Designing a nanobody against YggL

The nanobody in this study covers a patch of beta strands and neighbouring loops on YggL, a bacterial 50S ribosome-binding protein. The patch mixes hydrophobic and charged side chains with a run of glycines. All structures and binding outcomes here are computer predictions, not laboratory measurements.

Target: MLKTLEIHNKKKRLRKKLYLGEFAIYGFEFNCKVNTNTEEELDKFLDDIIDLVERRALVVAGGGEPENFDMFVCSSYRYGSVTEEDRNAFAKWLSNHSLVSEMTISELVDVNYGI

Starting nanobody: QVQLQESGGGLEQPGGSLRLSCATSGVPFRIILMGWYRQAPGKQRELVATFFKTGRISYADFVEGRFTISRDNAKNTVYLQMNGLRPEDTAVYYCHAFIINLEDGRPGNYWGQGTQVTVSS

Predicted starting complex, target first:
């Protein structure tokens, strides 16, 4: 029994160190055009994104110009990943937003892969 | 702790060129994106260029094809090649990175100390 508990701890530590299984960190990115006529409209759009991000305990980075707006989305939790529910909430919110067009959203990506 | 270090700023004439560098160091990390911001006296900090881990690159409209962001994956370094410099490009340029800190698996935004770029007339 003690050996089994020690083995479980070692496997968990190894999964943690290697960011595998429950410790894999997933995120997603989206790109869109934000059809604004004023800086006030853009600021409101950004505030709405921040509200959505905070309600779901997420964190984002990116931005850019309204014509080519890009963001990457991650969980704010330690060892946390975004979920398909998070991705779907963003996709639904963006697709229903009156100012947004030309929206794309990636699948969940393991942050260990890529460049 | 993760650290960003800019270099390559300086004084230049209109039409001249500078190459900024930003090296990331410290504890183990995964870089999600890196980029450059600038802040002129009396103005808010503004995005210049971003390099995403997917390879996608984004530039601010005012860049007008004059600046090029690139990355050296082996060195965890991004560059901003600045050509066709103008007096309005005068600003402190800040390196930015969005990083997963592997010590605790938390994402975070990190900033360098800034490097001054001055374009005289």
């Amino acid at each position: 029994m003690l050996k089994t508990l020690e083995i479980h701890n070692k496997k968990k530590r190894l999964r943690k160190k290697l960011y595998l299984g429950e410790f894999a960190i997933y995120g997603f990115e989206f790109n869109c055009k934000v059809n604004t006529n004023t800086e006030e409209e853009l600021d409101k759009f950004l505030d709405d994104i921040i509200d959505l991000v905070e309600r779901r305990a997420l964190v984002v980075a990116g931005g850019g110009e309204p014509e080519n707006f890009d963001m990457f989305v991650c969980s704010s939790y330690r060892y946390g990943s975004v979920t398909e529910e998070d991705r779907n909430a963003f996709a639904k919110w963006l697709s229903n937003h009156s100012l947004v067009s030309e929206m794309t959203i990636s699948e969940l990506v393991d942050v260990n892969y890529g460049i | 702790q993760v650290q960003l270090q800019e270099s390559g700023g300086g004084l230049e004439q209109p039409g001249g060129s500078l190459r900024l560098s930003c090296a990331t160091s410290g504890v183990p990390f995964r870089i999600i994106l890196m980029g450059w911001y600038r802040q002129a006296p009396g103005k808010q900090r503004e995005l210049v260029a971003t390099f995403f881990k997917t390879g996608r690159i984004s530039y601010a409209d005012f860049v007008e094809g004059r600046f090029t962001i690139s990355r050296d994956n082996a060195k965890n370094t991004v560059y901003l090649q600045m050509n066709g410099l103008r007096p309005e490009d005068t600003a402190v340029y800040y390196c930015h990175a969005f990083i997963i800190n592997l010590e605790d698996g938390r994402p975070g935004n990190y900033w360098g100390q800034g490097t001054q770029v001055t374009v005289s007339s």

Residues are numbered sequentially along each chain, not by an antibody scheme. Every replacement is in the binder, and each mutant is built on and compared with the working design, the best so far.

1. What does R30I/F98L do? Arg30 in CDR1 hydrogen-bonds to target Asn112, and Phe98 in CDR3 rests on target Val59, Val60, Ala61 and Cys74. Prediction: binding is expected to be greatly reduced, and no reliable pose emerges. Losing the hydrogen bond, the aromatic ring or both could be responsible.

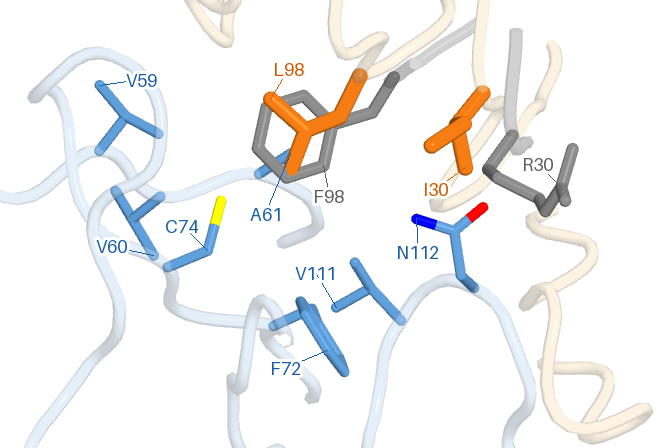
R30I/F98L near target Val59, Ala61, Cys74 and Asn112, with old side chains gray, new ones orange and target residues blue. Here and below, any dashes link polar atoms that lie close in one sampled model; the text goes by what most predictions agree on, which may be fewer bonds.

2. How does L102Y fare, given that Leu102 in CDR3 meets target Tyr19 through packing and a backbone hydrogen bond? Prediction: computed affinity falls. The mutant's placement is uncertain, but a rigid ring may fit here less well than leucine.

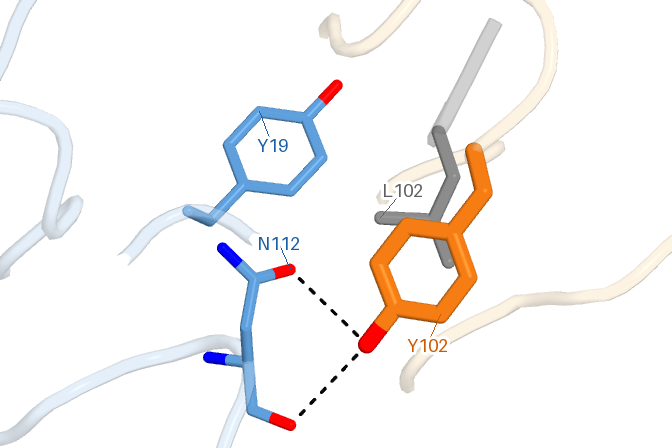
L102Y with target Tyr19 and Asn112.

3. What follows from I32V, where Ile32 in CDR1 lies against target Phe72? Prediction: modelled binding is reduced. There is no dependable structure to inspect, though valine, one carbon smaller, may cover the ring less fully.

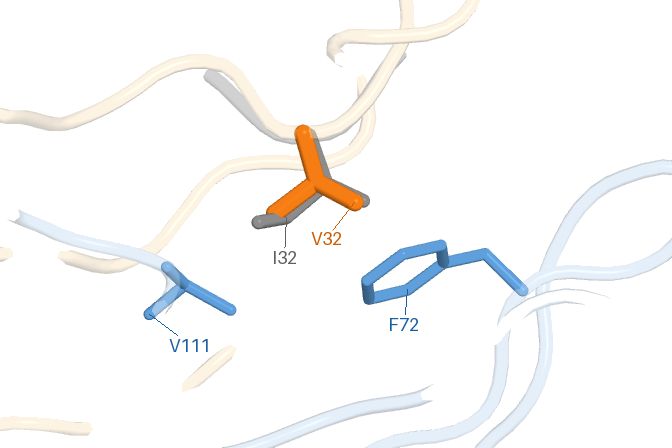
I32V with target Phe72 and Val111.

4. What about S58K, at a CDR2 serine that only grazes target Asn68 and Asp70? Prediction: computed affinity rises, and this becomes the working design. Lys58 forms a salt bridge with target Asp70, lies along Asn68 and hydrogen-bonds to the backbones of Gly63 and Asn68. Its reach and positive charge probably outweigh the loss of binder Arg56's packing against Asp70.

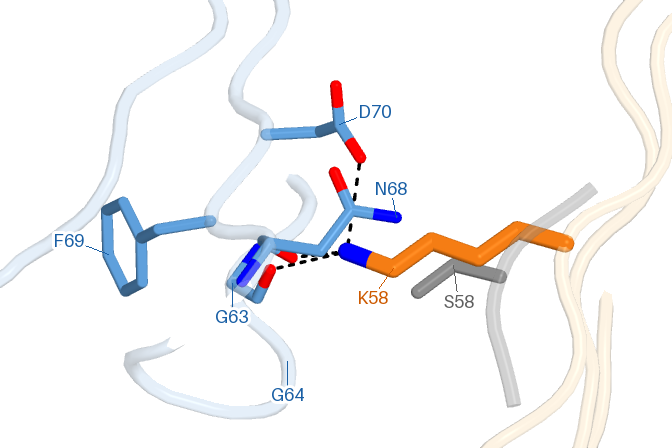
S58K with target Gly63, Asn68 and Asp70.

5. Does D104E matter, when Asp104 in CDR3 only brushes target Tyr19, Arg78 and Tyr79? Prediction: the replacement is expected to destabilize the complex greatly. Glu104 finds no lasting partner, and binder Lys53, Thr54 and Asp61 lose contacts with target Val111, Ile115 and Glu65, respectively. The charge is the same, so the extra length may shift how the binder sits.

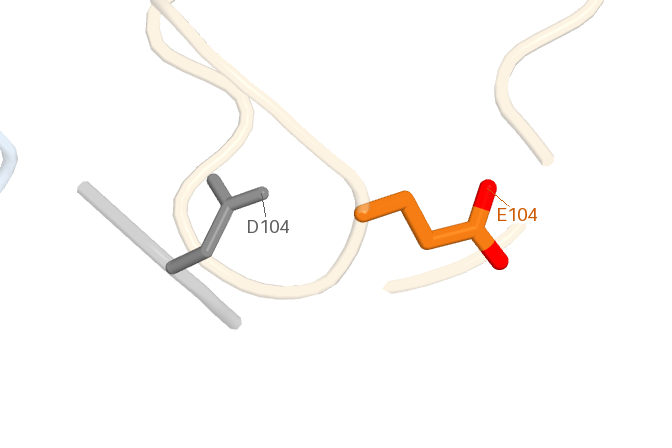
D104E, with the old binder overlaid on the new pose and no target residue near enough to draw.

6. What happens with K53L? Lys53 in CDR2 hydrogen-bonds to the backbones of target Val111 and Asn112 and touches Ile115. Prediction: modelled binding is improved, and the replacement is kept. Leu53 nestles against target Phe72 and Val111, while binder Arg30 moves its hydrogen bond from Asn112 to the Val111 backbone. Covering these hydrophobic side chains seems worth more than lysine's polar contacts.

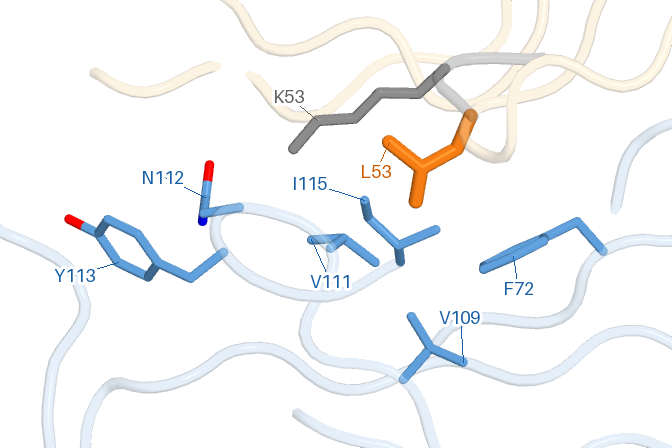
K53L with target Phe72, Val111, Asn112 and Ile115.

7. How does I100Y/R106L fare in CDR3, where Ile100 touches target Ile25 and Val111, and Arg106 lies against target Arg78? Prediction: computed affinity rises, and both replacements join the working design. Tyr100 keeps the old partners and adds target Tyr19, Leu106 still meets Arg78, and binder Leu53 and Thr54 now reach target Val109. Broader aromatic packing or relief of charge repulsion could explain the gain, but their shares cannot be separated.

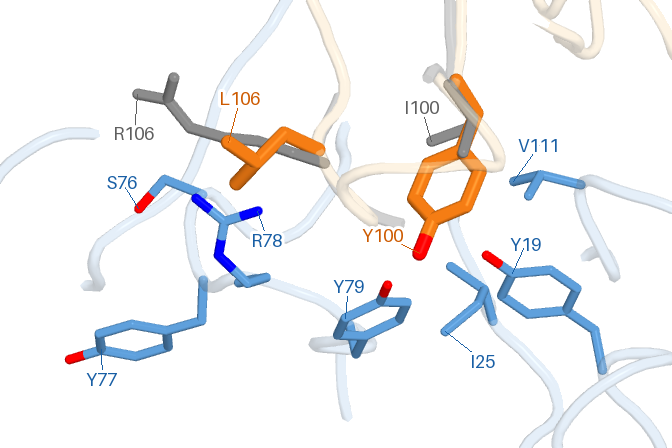
I100Y/R106L with target Tyr19, Ile25, Arg78 and Val111.

8. What does E103D do, where the backbone of Glu103 in CDR3 hydrogen-bonds to target Tyr79? Prediction: modelled binding is essentially unchanged, and the working design keeps glutamate. Asp103 makes the same backbone bond, which presumably depends little on side-chain length.

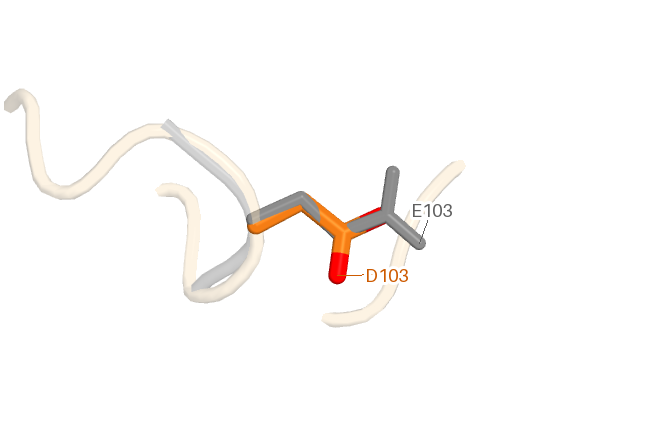
E103D, with no target residue close enough to show.

9. What comes of L33R, at a CDR1 leucine resting on target Ala61? Prediction: computed affinity falls steeply. The binder cannot be placed reliably, perhaps because a long, charged side chain is costly to bury against this small nonpolar spot.

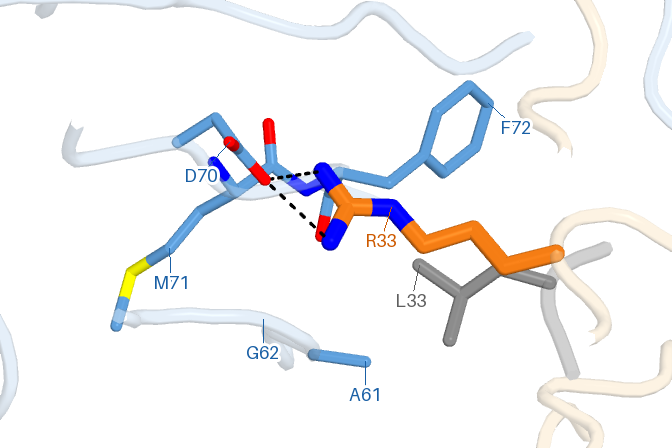
L33R with target Ala61, Asp70 and Phe72.

10. Does N101L make a difference, given that Asn101 in CDR3 only skims target Tyr19? Prediction: modelled binding is sharply reduced. Leu101 is just as peripheral, while binder Ile32 loses target Val111 and framework Tyr37 gains a hydrogen bond to the target's Gly62 backbone. These contacts do not explain so large a drop.

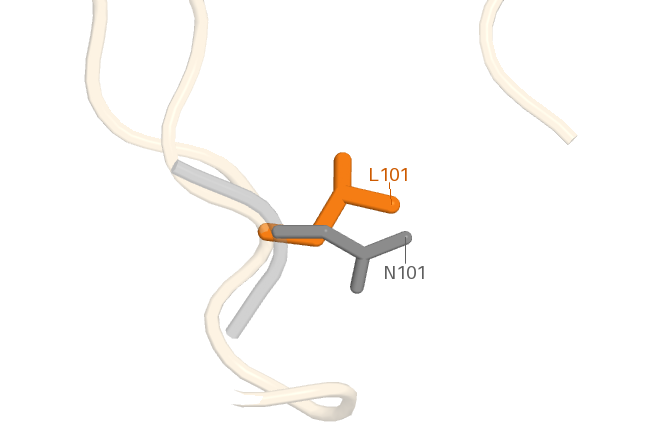
N101L, with no target residue within drawing range.

11. What about L102F, at the leucine that leans on target Tyr19 and bonds to it through the backbone? Prediction: the replacement is expected to destabilize the complex strongly. Phe102 keeps both interactions and adds target Asn112, and binder Phe52 gains target Glu29. However, binder Leu47, Thr54 and Asn109 lose contacts with target Gly64, Val109 and Val60, respectively. Together with L102Y, this suggests that a ring here disturbs the wider fit.

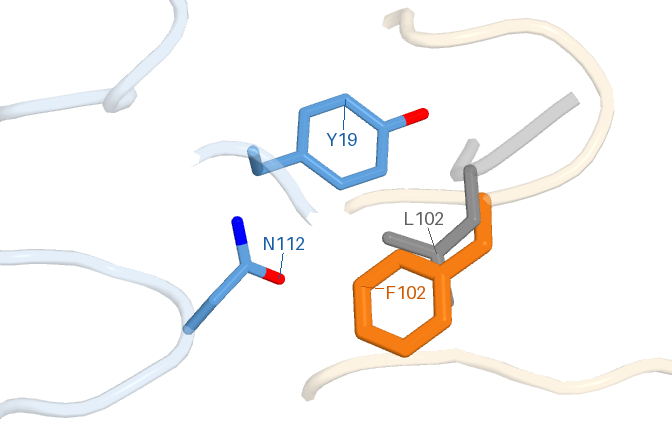
L102F with target Tyr19 and Asn112.

12. How does F98W fare, where Phe98 covers target Val59, Val60, Ala61 and Cys74? Prediction: computed affinity falls sharply. Trp98 adds target Phe72 to these, but binder Leu47, Tyr100 and Asn109 lose contacts with target Gly64, Tyr19 and Val60, respectively. The larger ring may push its neighbours off the surface.

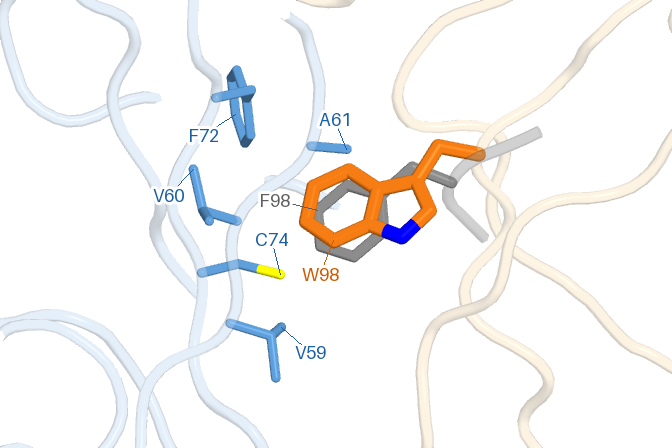
F98W with target Val59, Val60, Ala61, Phe72 and Cys74.

13. What follows from E103Q, at the glutamate whose backbone bonds to target Tyr79? Prediction: modelled binding stays about the same, and the replacement is not adopted. Gln103 preserves the bond, so charge appears to matter as little as length.

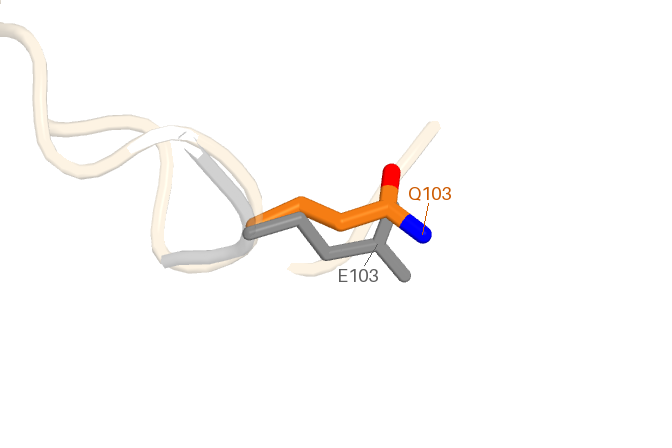
E103Q, with no target residue near enough to appear.

14. What does N101L/N109Q do in CDR3, where Asn101 grazes target Tyr19 and Asn109 hydrogen-bonds to the target's Val60 backbone? Prediction: binding is expected to be greatly reduced. Gln109 keeps that bond and adds target Ala61, while Leu101 has no consistent partner. N101L alone already causes a large drop, so N109Q cannot be judged.

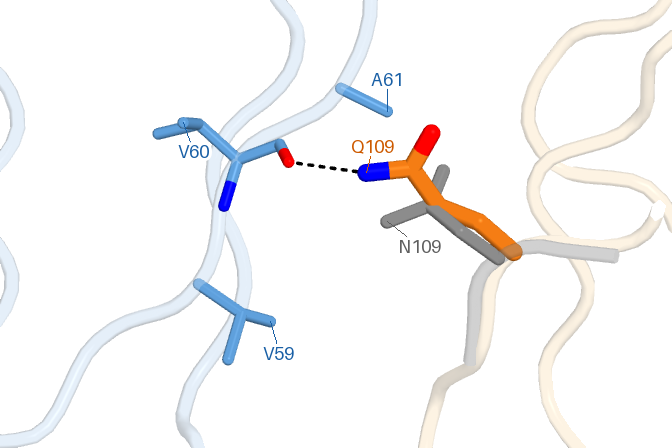
N109Q with target Val59, Val60 and Ala61.

15. What happens with T54Y/N101M? Thr54 in CDR2 hydrogen-bonds to target Glu29 and touches Val109, while binder Asn101 brushes target Tyr19. Prediction: computed affinity falls a long way. Tyr54 trades Glu29 for hydrogen bonds to the backbones of target Asp110 and Gly114, and the Met101 backbone bonds to Tyr19. Binder Ile32, Leu53 and Pro107 lose packing against target Val111, Val109 and Cys74, respectively. That loss may outweigh the new bonds, and either replacement could cause it.

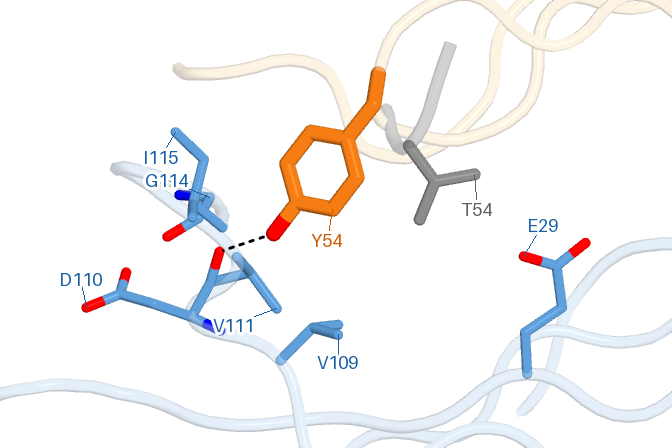
T54Y with target Glu29, Val109, Asp110 and Gly114.

16. What comes of L106G, where Leu106 lies against target Arg78? Prediction: the complex is expected to be strongly destabilized. Gly106 hardly reaches Arg78, and although binder Tyr100 and Glu103 gain hydrogen bonds there, contacts with target Glu65, Tyr79 and Val109 are lost. Glycine probably both removes useful packing and loosens the loop.

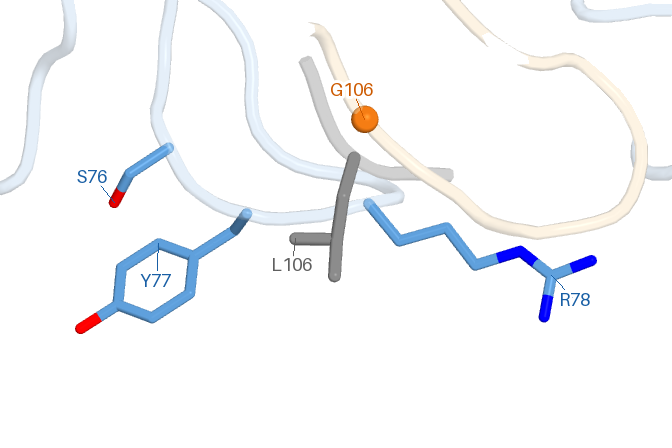
L106G with target Ser76, Tyr77 and Arg78.

17. How does F98H fare, at the phenylalanine seated on target Val59, Val60, Ala61 and Cys74? Prediction: modelled binding is greatly reduced, with no trustworthy pose. Histidine's smaller, polar ring is probably a poor match for this hydrophobic patch.

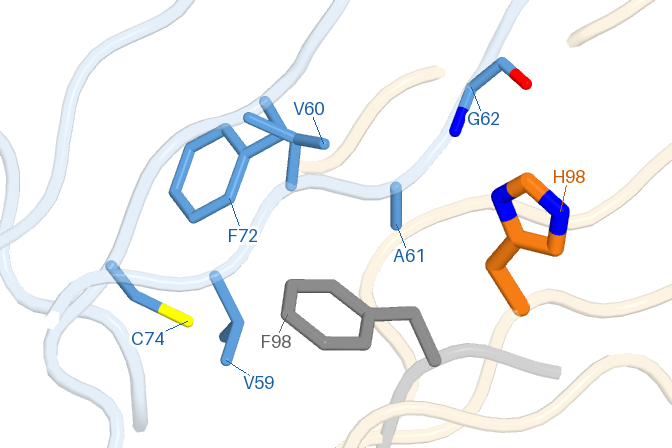
F98H with target Val59, Val60, Ala61 and Cys74.

The best design overall carries K53L/S58K/I100Y/R106L. Its predicted binding is greatly improved over the start, and its interface is modelled with confidence.

Final nanobody: QVQLQESGGGLEQPGGSLRLSCATSGVPFRIILMGWYRQAPGKQRELVATFFLTGRIKYADFVEGRFTISRDNAKNTVYLQMNGLRPEDTAVYYCHAFIYNLEDGLPGNYWGQGTQVTVSS

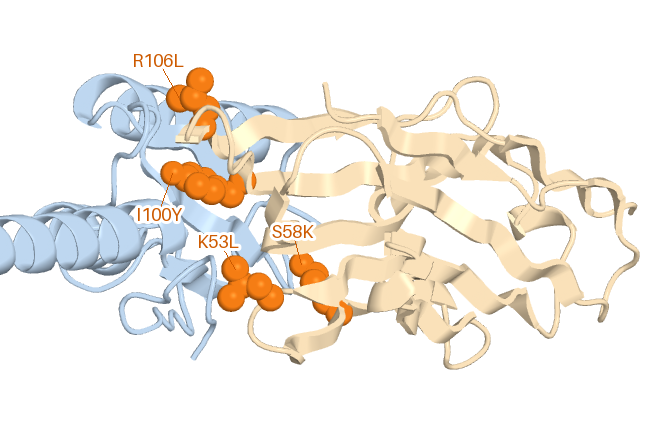
The final complex, with YggL pale blue, the nanobody pale orange and the changed side chains as orange spheres.

The predictions favor a closely fitted hydrophobic centre: binder Phe98 on the target's Val59 to Ala61 strand and Cys74, Leu33 on target Ala61, and Ile32 and Leu53 on target Phe72 and Val111. Beside it, they favor positive side chains, with binder Arg56 and Lys58 pairing with target Asp70. In CDR3, Leu102 suits target Tyr19, while Tyr100 and Leu106 are favored as a pair against target Tyr19 and Arg78. Binder position 103 bonds through its backbone and accepts glutamate, aspartate or glutamine.

The same predictions argue against shrinking binder residue 32, putting arginine at 33, resizing the ring at 98, adding a ring at 102 or using glycine at 106. Binder Asn101 and Asp104 also look best left alone, a reminder that a residue with little direct contact is not necessarily free to change.